Biochemist: An arginine sits among tyrosines and leucines on the helical face of our target, a DUF465 domain-containing protein from Pseudomonadota.

The target sequence is MSHTPFELSEEFPEYAPLIQKMNKGDAHFQRLTEAYHTLNRYVHRAESDIEPTSHQYLEEMKVRRSHLKDEILQMLKTGSEKPESDTPSSENPSIHSDF

The starting nanobody is QVQLVESGGGLVQAGGSLRLSCAASGRTLSIYSLGWYRQAPGKQRELVAAISVQGGTKYGDFVKGRFTISRGNAKNTVYLQMNSLSVEDTAVYYCAAQLIRNIFEPFTDPDDVDYWGQGTQVTVSS

Structure prediction before any mutation:
């Protein structure tokens, strides 16, 4: 029952609208954010002693969480360079009759 | 973006052996299990073997100890050593990358595979 990765919006507040948009429109992005959410929940439980685990295993999970976050960030950077809207630039070609 | 390239397929006599290789490249392979599926004509793709980033392995039931999945020490390369081949092993073998679905289960449904290779044909003649 996850439909918004609100934890990612806290990590990347400048991308929060794009995260919501891509989560609805990009199945691969949705799978990445679901994986991040699942792993983040596991790490939180382990750190809170709800589900204790070895220190080494916990550190490995934190490294994987960091790698998921990096992959998501890379997609967000690419998505912001490929704008979903054609924001009109200011270059209308018709007004240069003299300069 | 994960790219997967298989090699090592071909024609082999029944009872023979073959070693498949899959070179995986991508920015964040540590969040993917790698493995092998196969598909014979008219059949569904089925798991052959998978290996987690931590080295855990899982095999399809039909393998029965005949195949071994392993990782190259230096790289994101996985191998499938296939021994005691029979004509029923004839199929296209695909390298696959599956995003970690659960931190304790390195393998999931083929419908959840994120990246497929192009496939390499293995043909076992009797």
């Amino acid at each position: 029952m996850s439909h918004t990765p609100f934890e990612l919006s806290e990590e990347f507040p400048e991308y929060a609208p794009l995260i919501q948009k891509m989560n609805k429109g990009d199945a691969h992005f949705q799978r990445l954010t679901e994986a991040y959410h699942t792993l983040n929940r596991y790490v939180h439980r382990a750190e809170s002693d709800i589900e204790p685990t070895s220190h080494q295993y916990l550190e490995e999970m934190k490294v994987r969480r960091s790698h998921l976050k990096d992959e998501i960030l890379q997609m967000l950077k690419t998505g912001s360079e490929k704008p979903e809207s054609d924001t009109p630039s200011s270059e209308n070609p018709s007004i240069h009759s003299d300069f | 973006q994960v790219q997967l390239v298989e090699s090592g397929g071909g024609l082999v006599q029944a009872g023979g052996s073959l070693r498949l290789s899959c070179a995986a490249s991508g920015r964040t392979l540590s969040i993917y299990s790698l493995g092998w599926y196969r598909q014979a004509p008219g059949k569904q793709r089925e798991l052959v073997a998978a290996i987690s980033v931590q080295g855990g392995t899982k095999y399809g039931d039909f393998v029965k100890g005949r195949f071994t999945i392993s990782r190259g020490n230096a790289k994101n390369t996985v191998y499938l050593q296939m021994n005691s081949l029979s004509v029923e092993d004839t199929a296209v073998y695909y390298c696959a990358a599956q995003l970690i679905r659960n931190i304790f289960e390195p393998f999931t449904d083929p419908d959840d595979v994120d990246y497929w290779g192009q496939g390499t044909q293995v043909t076992v003649s009797s």

Structural biologist: Every structure and outcome here comes from a model's prediction, and none from an experiment. Numbering runs sequentially along each chain, without an antibody scheme. Each mutant is built on and compared with the reference, the best nanobody so far.

Biochemist: What does I31L/Y32S/I100E do?

Structural biologist: In CDR1, I31 rests against target H67 and L68, and Y32 grazes H28; CDR3's I100 brushes target A35 and R64. The mutant is predicted to impair binding. It has no reliable pose, so no single swap can be blamed.

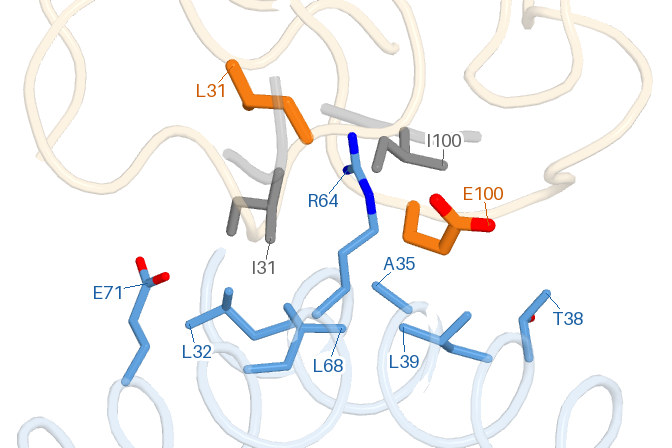
I31L and I100E near target A35, R64 and L68, with old side chains gray, new ones orange and target residues blue. The close-ups each come from a single predicted structure, whose polar contacts are dashed; the description keeps to bonds found in a majority of the models.

Biochemist: And D114E, in CDR3?

Structural biologist: D114 lies against target H28 and forms a salt bridge with R31. The calculation disfavors glutamate. Its placement is uncertain, but since the charge is preserved, the extra length may be the problem.

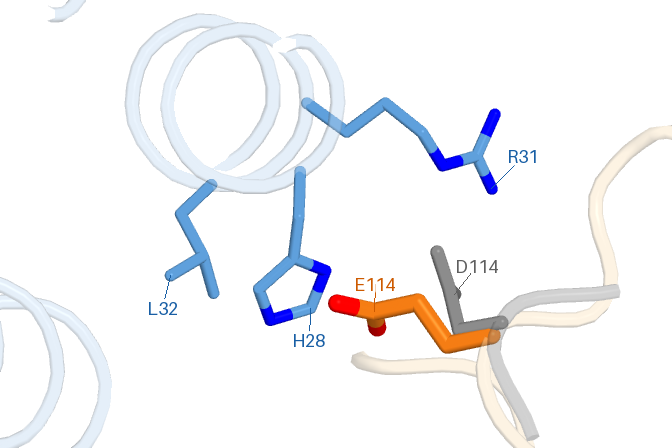
D114E laid onto the reference pose, beside target H28, R31 and L32.

Biochemist: What about Q54K/I100Q/I103F?

Structural biologist: CDR2's Q54 touches target Y57. In CDR3, I100 makes only glancing contact, while I103 nestles against target L39, Y42 and M61. This mutant is less likely to bind, by the model, and gives no dependable structure to explain why.

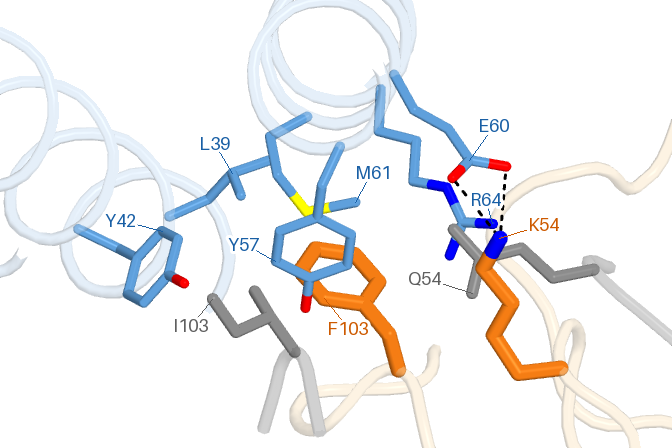
I103F and Q54K with target L39, Y42, Y57 and M61.

Biochemist: And Q54M alone?

Structural biologist: Replacing that glutamine beside target Y57 improves the modelled interface, making this the reference. Methionine keeps Y57 and adds target E60 and M61, probably because a flexible, nonpolar chain suits this largely hydrophobic patch.

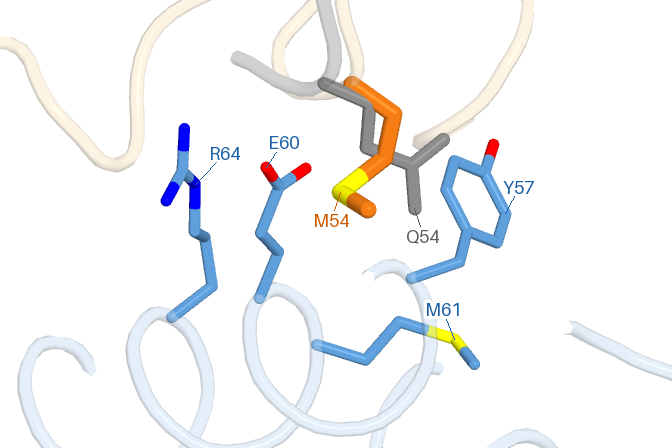
Q54M near target Y57, E60 and M61, with the old binder laid onto the new pose.

Biochemist: How does R27K/M54E/F104Y fare?

Structural biologist: CDR1's R27 pairs with target E71, M54 covers that patch, and CDR3's F104 meets target Y42 and Y57. The calculation strongly disfavors the combination. No clear pose emerges, though glutamate near target E60 could bring repulsion.

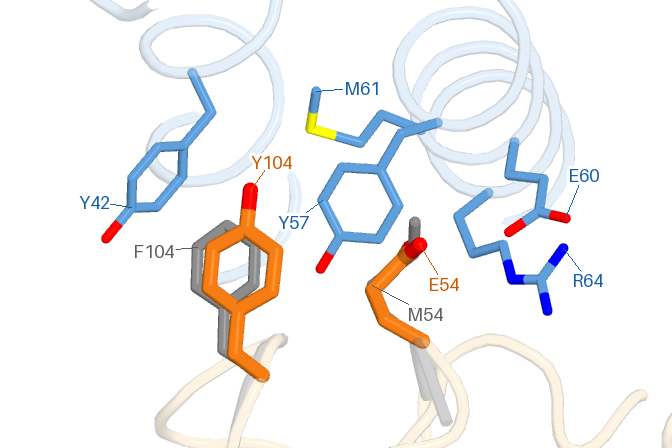
M54E and F104Y laid onto the reference pose, near target Y42, Y57 and E60.

Biochemist: What happens with V53I in CDR2?

Structural biologist: V53 leans on target R64. Predicted binding is about the same, so the reference stays. Isoleucine also leans on R64, with a backbone hydrogen bond, and its extra carbon apparently adds little.

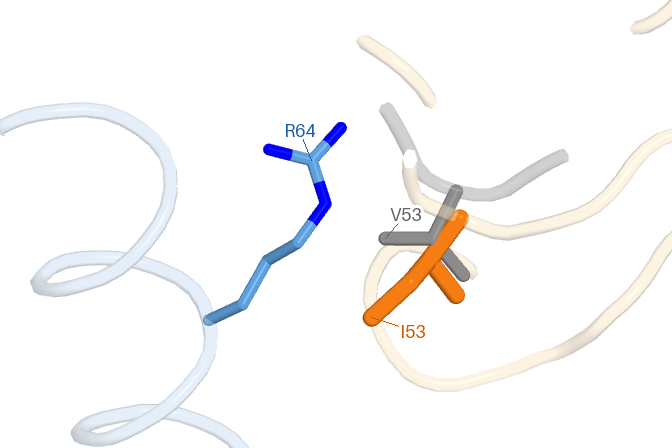
V53I beside target R64.

Biochemist: And V53S/R101A?

Structural biologist: V53 has that R64 contact, while CDR3's R101 has no steady partner. The pair is predicted to improve binding and becomes the reference. Serine hydrogen-bonds to target R64 alongside a backbone bond, and alanine touches target E34. Binder I103 gains target R64, and F104 gains L39. The hydroxyl may help, as may removing a positive charge near target R31.

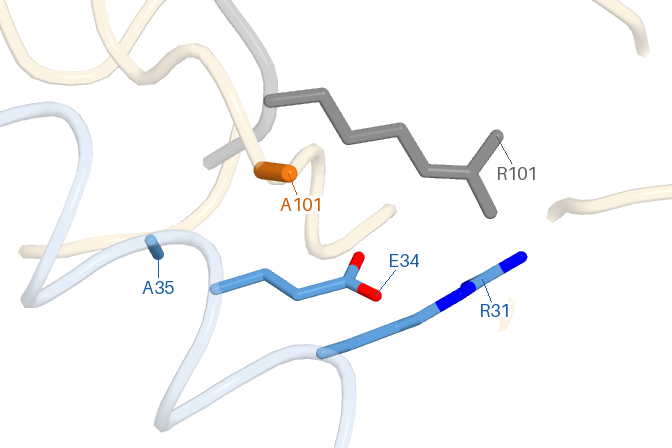
R101A with target R31, E34 and A35.

Biochemist: What does I100V do?

Structural biologist: I100 only skims target A35. The modelled interface is essentially as good as before, and the reference keeps isoleucine. Valine skims A35 too, suggesting a peripheral position, although binder L99 picks up target H28.

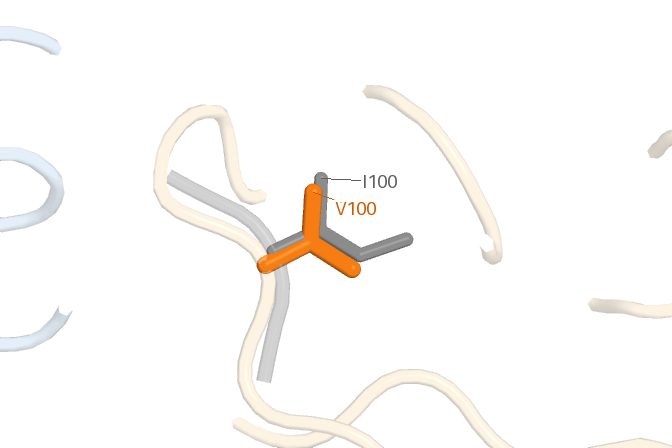
I100V, with no target residue close enough to draw.

Biochemist: And S30D/I100L/F107P?

Structural biologist: CDR1's S30 hydrogen-bonds to target H67, I100 skims A35, and CDR3's F107 has no lasting contact. By the model, this mutant is more likely to bind, and it becomes the reference. Aspartate keeps the H67 bond, rests against H67 and R64, and adds a salt bridge and backbone hydrogen bond to R64. Nearby, binder R27 gains target Q74, while T28 engages H67 and E71. With L100 marginal and P107 unengaged, charge pairing is the likeliest explanation, though the swaps are not separated.

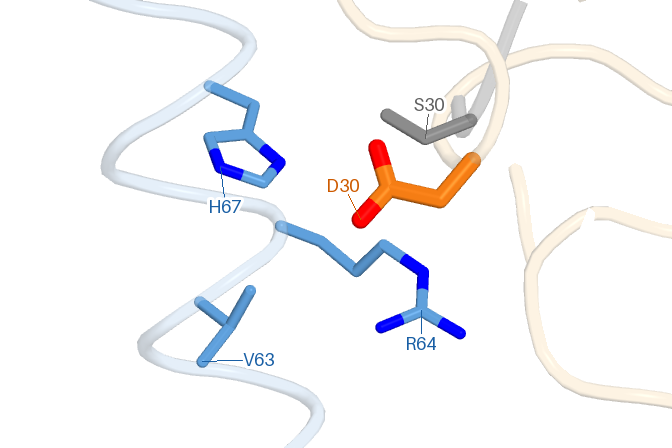
S30D with target V63, R64 and H67.

Biochemist: What about D30Y/I31F/S53N?

Structural biologist: Binder D30 and S53 hold target R64, and I31 sits against H67 and L68. The swaps are predicted to impair binding severely. The pose is unresolved, but a lost charge and added bulk are plausible causes.

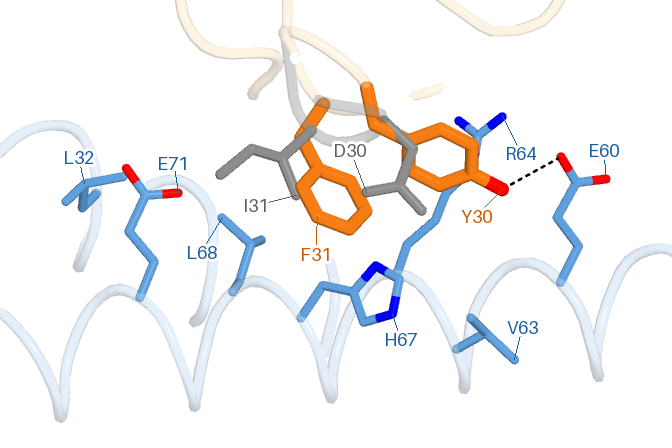
I31F and D30Y near target R64, H67 and L68.

Biochemist: And S53V by itself?

Structural biologist: Serine hydrogen-bonds to target R64. With valine back, the modelled interface deteriorates. The backbone bond survives, but packing replaces the hydroxyl's bond, and binder R27, I103 and F104 lose target Q74, R64 and L39, respectively. This suggests serine itself contributed to the earlier gain.

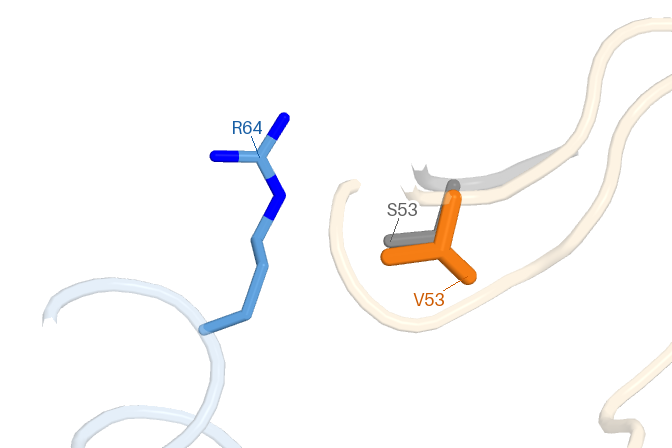
S53V beside target R64.

Biochemist: How does D30E/S53R do?

Structural biologist: Both old residues engage target R64, and D30 also holds H67. The mutant is far less likely to bind, by the model. There is no trustworthy pose; arginine might repel R64, and glutamate might overreach.

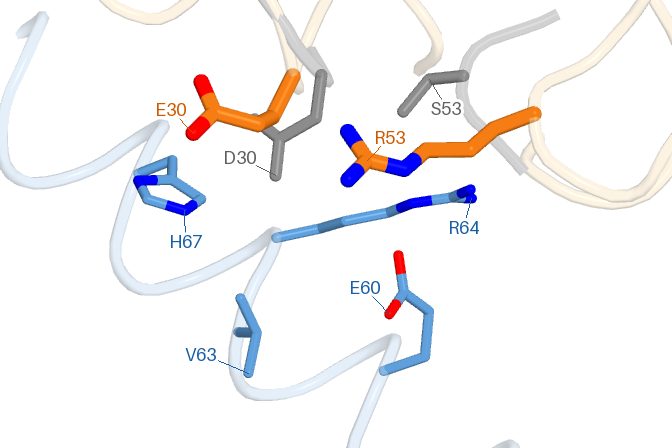
D30E and S53R near target E60, R64 and H67.

Biochemist: And L34V/F104I?

Structural biologist: CDR1's L34 makes no consistent contact, whereas F104 spans target L39, Y42, Y57 and M61. This pair is disfavored by the calculation. V34 remains unengaged and isoleucine keeps only Y42. The pose shifts, and binder R27 and T28 lose contacts. The smaller side chain probably cannot cover the ring's patch.

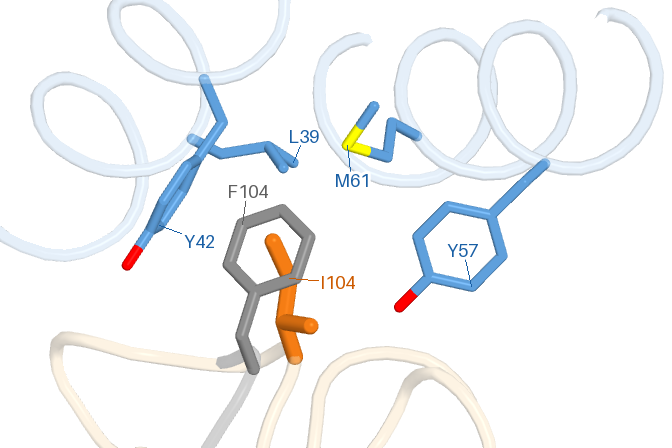
F104I with target L39, Y42, Y57 and M61.

Biochemist: What happens with A101G?

Structural biologist: A101 lightly brushes target R31, E34, A35 and T38. Predicted binding hardly changes, and alanine stays. Glycine forms a backbone-to-backbone hydrogen bond with A35, while binder R27 loses target Q74, perhaps an even trade.

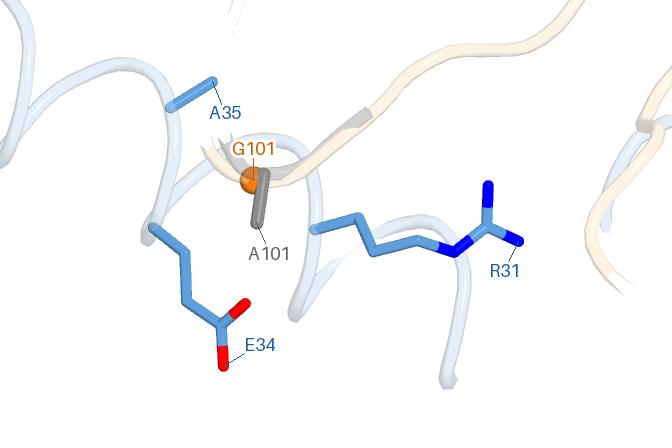
A101G near target R31, E34 and A35.

Biochemist: And S53V/F104I together?

Structural biologist: Serine bonds to target R64, and phenylalanine covers the hydrophobic patch. The modelled interface deteriorates sharply. Valine rests on R64 with the backbone bond intact, and isoleucine reaches only target Y42. R64 also loses its salt bridge to binder D30 and its contact with I103. The drop exceeds that of S53V alone, which implicates the missing ring.

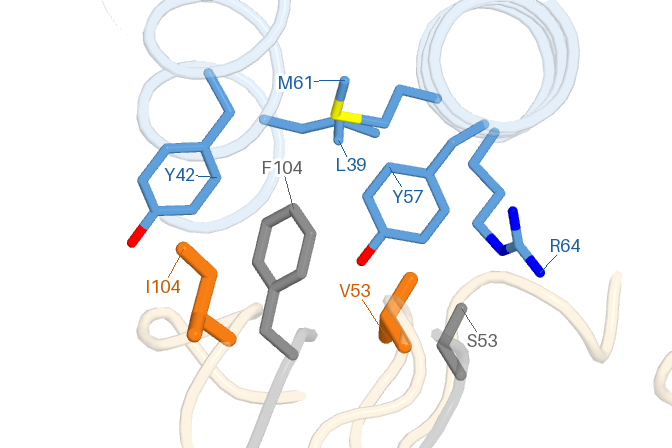
F104I and S53V with target L39, Y42, Y57, M61 and R64.

Biochemist: What about D30S/S53I/M54F?

Structural biologist: All three old residues contact target R64, with M54 also on Y57, E60 and M61. The calculation heavily disfavors this mutant. Its pose is indeterminate, but giving up polar bonds to R64 could contribute, as could a rigid ring at binder position 54.

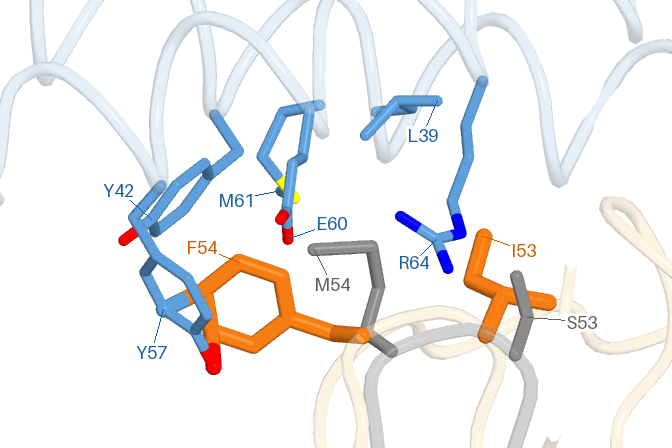
M54F and S53I near target Y57, E60, M61 and R64.

Biochemist: And I31Q/A101L/F104M?

Structural biologist: I31 contacts target H67 and L68, A101 lies lightly by E34 and A35, and F104 covers its patch. These swaps are predicted to impair binding greatly. Without a credible pose, disrupted nonpolar packing is only a guess.

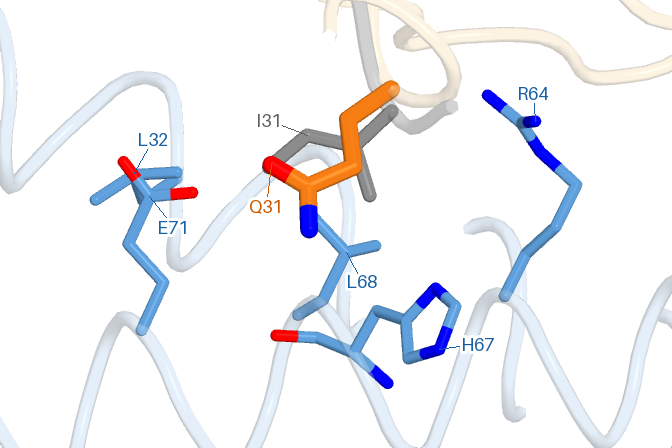
I31Q near target L32, H67 and L68.

Biochemist: Which design comes out best overall?

Structural biologist: The one carrying S30D/V53S/Q54M/I100L/R101A/F107P. By the model, it is far more likely to bind than the starting nanobody, though its interface is predicted with only moderate confidence.

Its sequence is QVQLVESGGGLVQAGGSLRLSCAASGRTLDIYSLGWYRQAPGKQRELVAAISSMGGTKYGDFVKGRFTISRGNAKNTVYLQMNSLSVEDTAVYYCAAQLLANIFEPPTDPDDVDYWGQGTQVTVSS

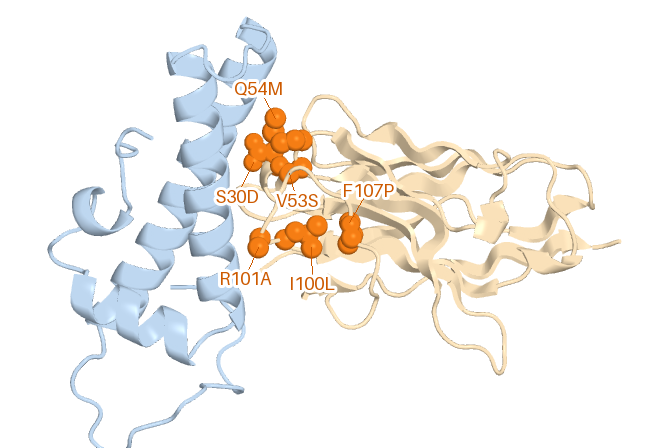
The final complex, with the target pale blue, the binder pale orange and side chains differing from the start as orange spheres.

Biochemist: So what does this target want from a binder?

Structural biologist: The predictions favor compact polar partners for target R64: serine at binder position 53 and probably aspartate at 30. Binder framework K75 also lies near R64, a possible source of repulsion. The target patch of L39, Y42, Y57 and M61 favors nonpolar cover, from flexible M54 and aromatic F104, assisted by I103.

Around that core, binder I31 covers target H67 and L68, L99 covers H28, R31 and L32, and R27 and D114 pair with target E71 and R31, respectively. Binder positions 100 and 101 tolerate small trims. The calculations argue against lengthening D114, removing the hydroxyl at 53 or replacing the ring at 104 with isoleucine. Less certainly, since those swaps came in combinations, they disfavor charge at 54, replacements for I31 and extra bulk around target R64.